Q: What is the target, and where does the binder sit?

A: It is an Arc family DNA-binding protein from Stenotrophomonas. The site combines helices, bearing both hydrophobic and charged side chains, with a tryptophan-containing loop. All structures and shifts in binding here come from computation, not measurement.

Q: The target sequence is: MAKKTETRPATASINPFGLRMQPELRERLEASAALSGRSLNAEIVQRLEASFGHNKRTAFELLRRTIEVVTSTEASLQRMRSDIESYQSGDKAPLAWLTAPGQPQEDKKVLDAARQVLDLIEKDLVKARSFVPVLIEATKSGGPVPEEIYSFLAQA

The starting 80-residue minibinder is: MKISKRIFRRALKVVLNKYKDWMDENVPGEEEEDKALKSFKNVLKNLLDYFGDHDEDFVDISLESLEELEEFFEKKRKKK

Each candidate is compared with the parent, the best design so far. What does p.Lys5Ala + p.Arg10Gln in the binder do to the interaction?

A: Nothing notable; it is predicted to hold, and the parent stays. In binder helix 1, Ala5 largely gives up lysine's packing against target Gln155 and Ala156, while Gln10 still meets target Leu120. Neither positive charge seems essential.

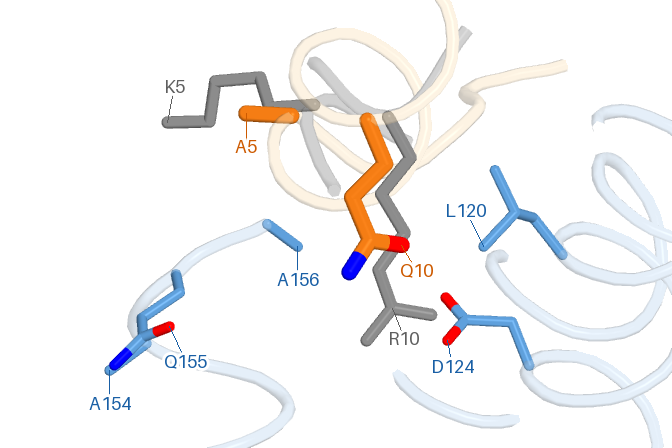
p.Lys5Ala + p.Arg10Gln, with old side chains gray, new ones orange, and target residues including Leu120, Gln155 and Ala156 blue. Only one of the repeated predictions is pictured each time, with dashes for its possible hydrogen bonds; the discussion ignores those that don't recur across predictions.

Q: Does p.Trp22Leu leave binding better or worse?

A: Worse, by prediction. Trp22 in binder helix 1 rests against target Gln103. Leucine may be too small to replace that broad ring, though the candidate cannot be placed reliably.

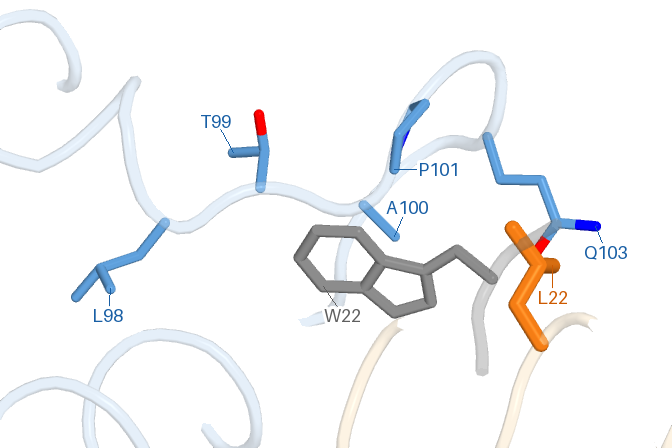
p.Trp22Leu, with target Ala100, Pro101 and Gln103.

Q: Which way does p.Val14Ile + p.Phe51Glu shift affinity?

A: Downward; predicted affinity drops. Binder Val14 touches target Ala113, while Phe51 in binder helix 2 has no steady partner. Crowding or the new charge could be responsible, but no dependable pose separates them.

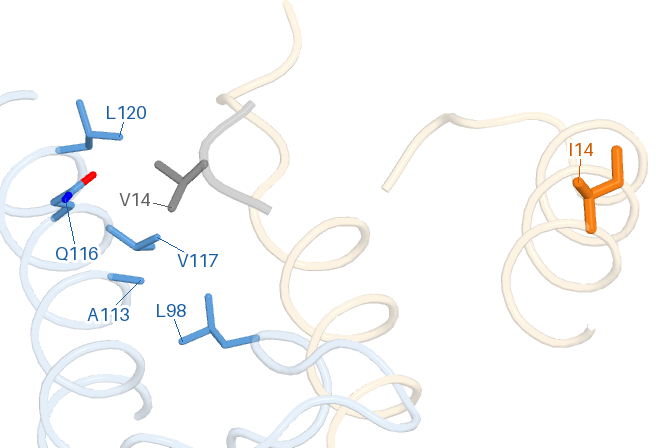
p.Val14Ile laid onto the parent's pose, with target Ala113, Gln116 and Val117.

Q: Suppose p.Met1Gln + p.Val15Trp is introduced. Is binding predicted to drop?

A: Yes, it is. In the parent, Met1 lies against target Ser76 and Arg79, and Val15 against target Trp97. The new arrangement is uncertain, but tryptophan may overfill valine's space.

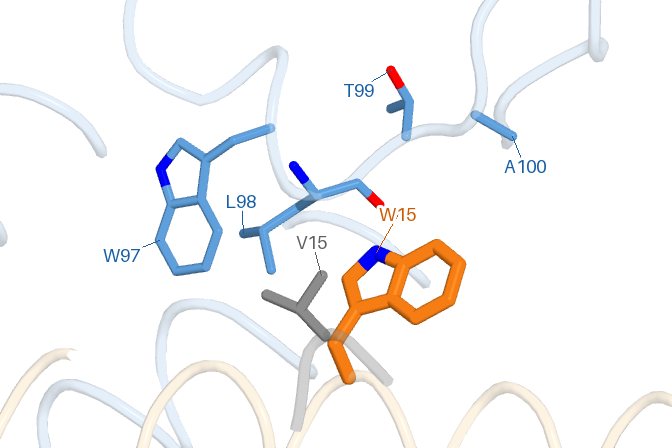
p.Val15Trp, with target Trp97, Leu98 and Ala100.

Q: What does p.Tyr50Phe do to the interaction?

A: It holds in the model, so the parent stays. This binder helix 2 ring still packs against target Arg79, Met80 and Trp97, but loses hydrogen bonds to Asp83 and Arg79. Those bonds seem dispensable while the ring remains.

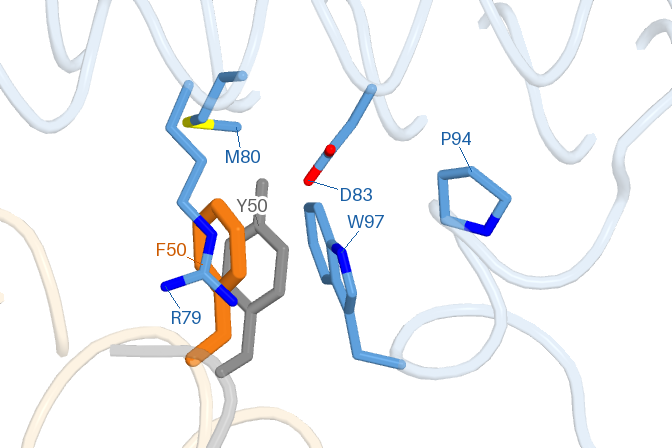
p.Tyr50Phe, with target Arg79, Met80, Asp83 and Trp97.

Q: Is binding better or worse with p.Met1Gln + p.Arg6Tyr?

A: It is predicted to be worse. Binder Arg6 forms a salt bridge with target Asp124 and lies against Phe152 and Gln155. Tyrosine cannot supply that charge, a plausible cost, although binder Met1 also changes and the pose is unresolved.

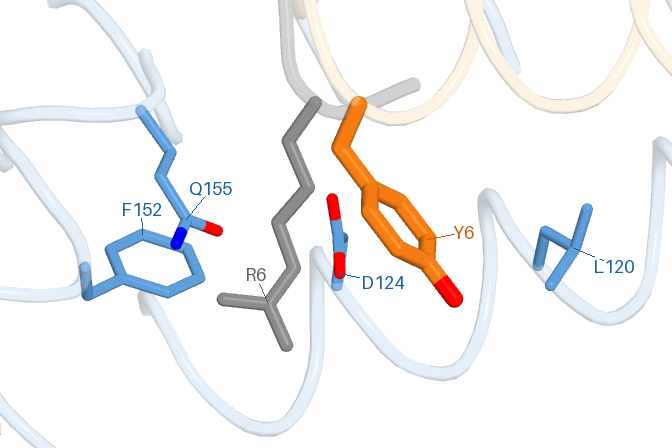
p.Arg6Tyr laid onto the parent's pose, with target Asp124, Phe152 and Gln155.

Q: Where does p.Val15Lys + p.Phe51Ile move affinity?

A: Downward, the prediction says. Lysine would put a charge where binder Val15 makes hydrophobic contact with target Trp97. That may be unfavorable, but there is no trustworthy pose, and the other mutation may contribute.

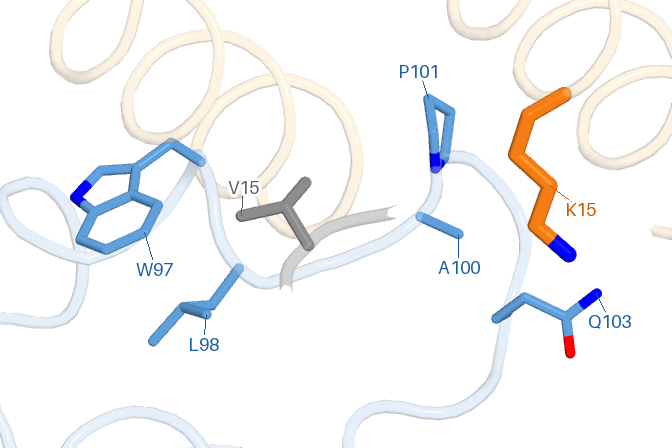
p.Val15Lys laid onto the parent's pose, with target Trp97, Leu98 and Ala100.

Q: With p.Lys2His + p.Lys5Trp, is binding predicted to drop?

A: No, it is predicted to stay level, and the parent is kept. Binder Lys2 only grazes target Ser72, and binder Lys5 meets target Gln155 and Ala156. Both seem tolerant of change, though this candidate's placement is doubtful.

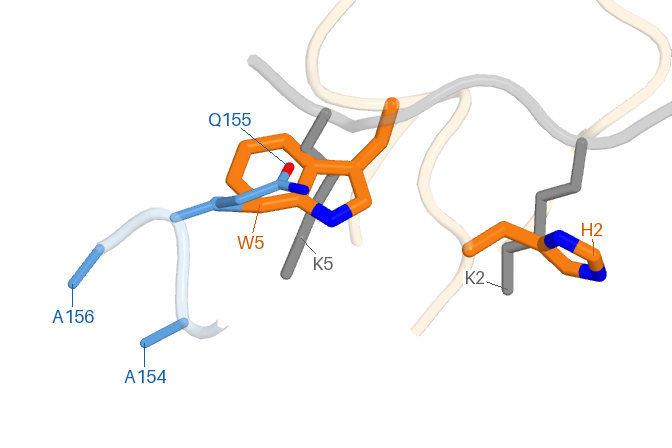
p.Lys2His + p.Lys5Trp, with target Ala154, Gln155 and Ala156.

Q: How does p.Lys18Phe + p.Leu48Ala affect the interaction?

A: It tightens the modelled interaction, and this becomes the parent. In binder helix 1, Lys18 only brushes target Leu98 and Lys109, whereas Phe18 packs against both, plus Thr99 and Val110. Binder Glu25 also gains a salt bridge to target Lys109. The ring probably fills a hydrophobic patch while removing charge repulsion. Binder position 48 has no steady contact either way, but its contribution cannot be separated.

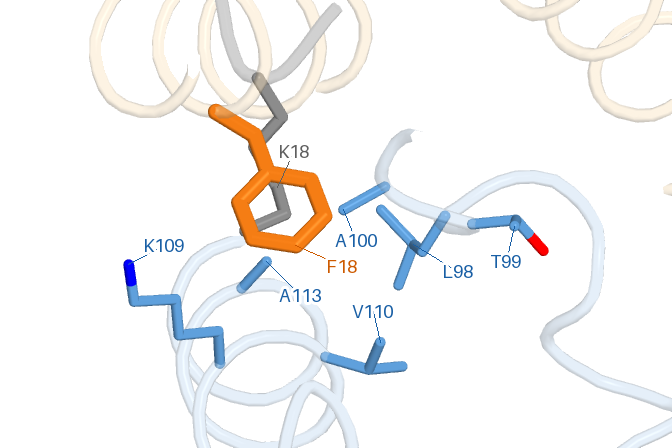
p.Lys18Phe, with target Leu98, Thr99, Lys109 and Val110.

Q: Does p.Ile7Leu + p.Val15Ala bind better or worse than this parent?

A: Far worse, by prediction. Binder Ile7 sits against target Ile121 and Asp124, and binder Val15 now against target Leu98. Altered branching and a shorter side chain may weaken both spots, though no reliable pose confirms it.

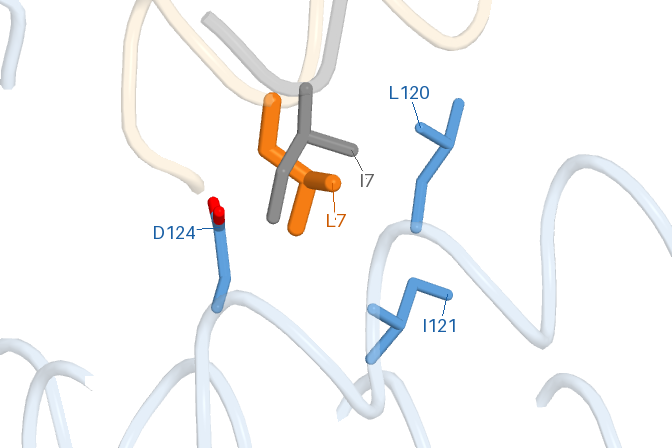
p.Ile7Leu, with target Leu120, Ile121 and Asp124.

Q: In which direction does p.Arg9Gln + p.Trp22Glu shift affinity?

A: Downward; affinity is expected to fall. Binder position 9 has no steady partner before or after. Glu22 loses tryptophan's packing against target Gln103 and scarcely reaches Lys109. The pose shifts, and binder Glu25 loses its salt bridge. As with leucine, losing the large ring seems costly.

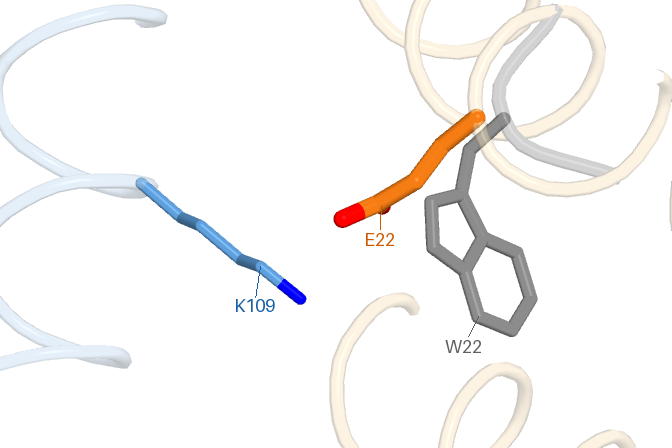
p.Trp22Glu, with the parent laid onto the new pose beside target Lys109.

Q: Assume p.Met1Asn + p.Phe51Trp. Is binding predicted to drop?

A: Yes, a drop is predicted. Neither original residue has a steady target contact in this parent. Asn1 skims target Arg79 and Trp51 gains packing against target Met80, so the contacts do not explain the loss.

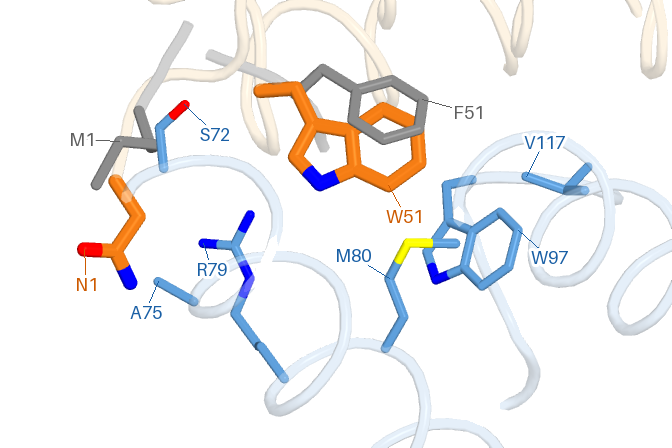
p.Met1Asn + p.Phe51Trp, with target Arg79, Met80 and Trp97.

Q: What does p.Ile7Gln + p.Phe18Met do to the interaction?

A: It loosens the predicted interaction. Gln7 keeps target Ile121 and hydrogen-bonds to Thr73, but loses Asp124. Met18 keeps target Leu98 and adds Ala113, but loses Thr99, Lys109 and Val110. The new contacts apparently cannot repay the lost packing, though either mutation could dominate.

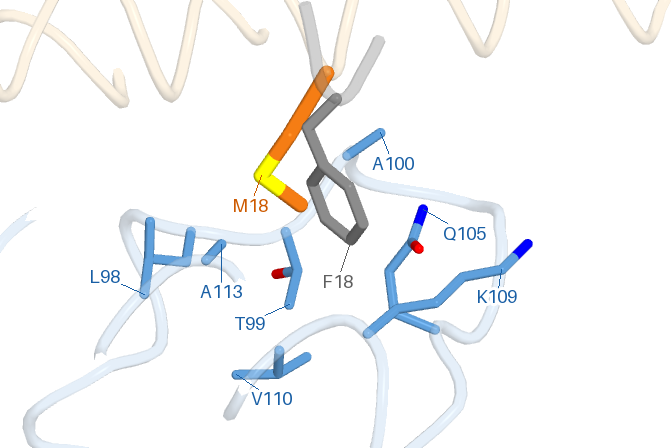
p.Phe18Met, with target Leu98, Lys109, Val110 and Ala113.

Q: Does p.Ile7Pro + p.Ala36Pro leave binding better or worse?

A: Far worse, as computed, with no credible pose. Binder Ile7 normally meets target Ile121 and Asp124, while binder Ala36 has no steady contact. Proline lacks the backbone hydrogen that helices bond through, so one in each helix may distort the fold.

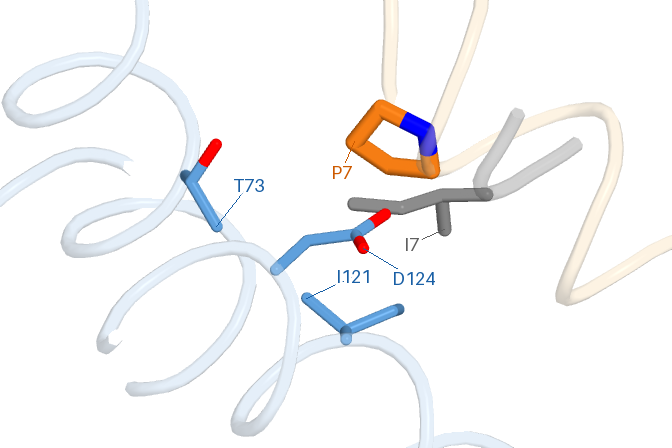
p.Ile7Pro, with target Thr73, Ile121 and Asp124.

Q: Which way does affinity go with p.Leu47Phe + p.His54Leu?

A: Upward; predicted affinity rises, and both mutations carry forward. Phe47 in binder helix 2 meets target Trp97 as leucine does, perhaps with a better aromatic fit. Binder loop position 54 has no steady contact in either form. Binder Met1 and Lys2 also gain contacts around target Ser76, and neither mutation can take sole credit.

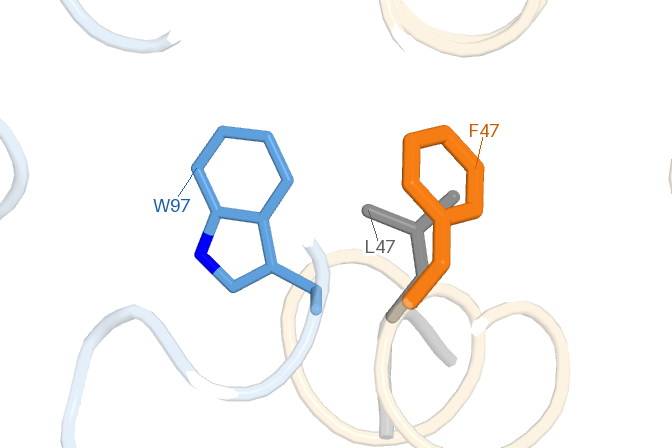
p.Leu47Phe, with target Trp97.

Q: If p.Tyr50Gln is introduced, is binding predicted to drop?

A: No, it is predicted to rise, making this the parent. Gln50 keeps the hydrogen bond to target Asp83 while shedding ring packing against Arg79, Asp83 and Trp97. Elsewhere, binder Tyr19 gains contact with target Ala100, and binder Arg6 with target Gln155. Since tyrosine also bonds to Asp83, that bond alone cannot explain the gain; a slimmer side chain may let the binder settle better.

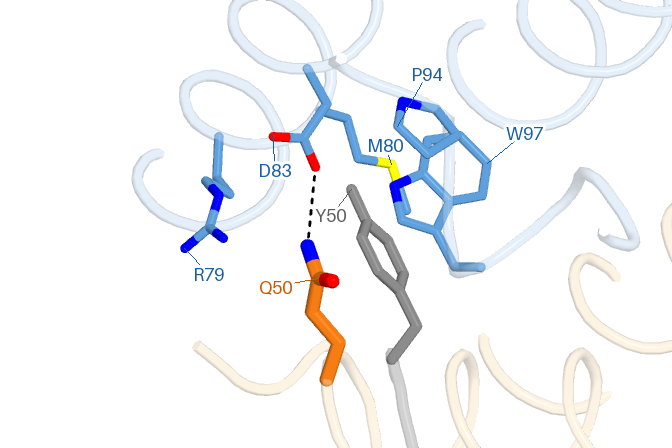
p.Tyr50Gln, with target Arg79, Asp83 and Trp97.

Q: Which design is best overall?

A: The one carrying p.Lys18Phe + p.Leu47Phe + p.Leu48Ala + p.Tyr50Gln + p.His54Leu. Its predicted binding is far better than the starting design's, and its interface is modelled with confidence.

Its sequence is: MKISKRIFRRALKVVLNFYKDWMDENVPGEEEEDKALKSFKNVLKNFADQFGDLDEDFVDISLESLEELEEFFEKKRKKK

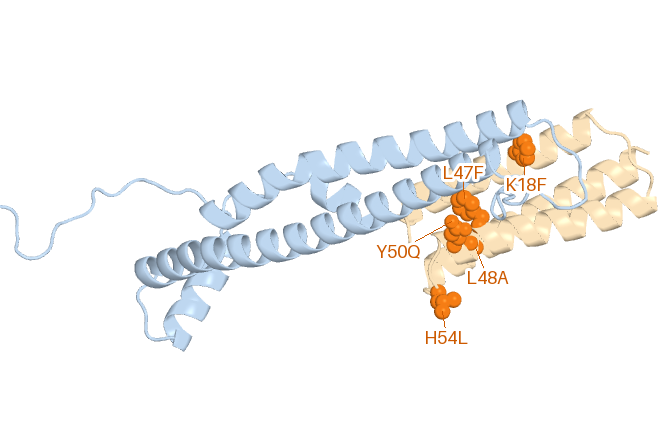
The final complex, with the target pale blue, the binder pale orange, and side chains that differ from the start as orange spheres.

Q: What does this target want from a binder?

A: The predictions favor a closely fitted hydrophobic face on binder helix 1. Branched Ile7 meets target Leu120 and Ile121, compact Val14 and Val15 meet target Val117 and Leu98, aromatic Phe18 lies between target Leu98 and Val110, and broad Trp22 covers target Gln103. Flanking charges pair binder Arg6 with target Asp124 and binder Glu25 with target Lys109. On binder helix 2, they favor aromatic Phe47 and Phe51 by target Trp97, and slim, polar Gln50 by target Asp83.

Binder positions 2, 5 and 10 look tolerant. The predictions disfavor replacing binder Trp22 with smaller residues. On the less certain evidence of paired mutations, they also disfavor helix prolines, losing Arg6, reshaping Ile7, replacing Phe51, or changing the size or charge of Val15.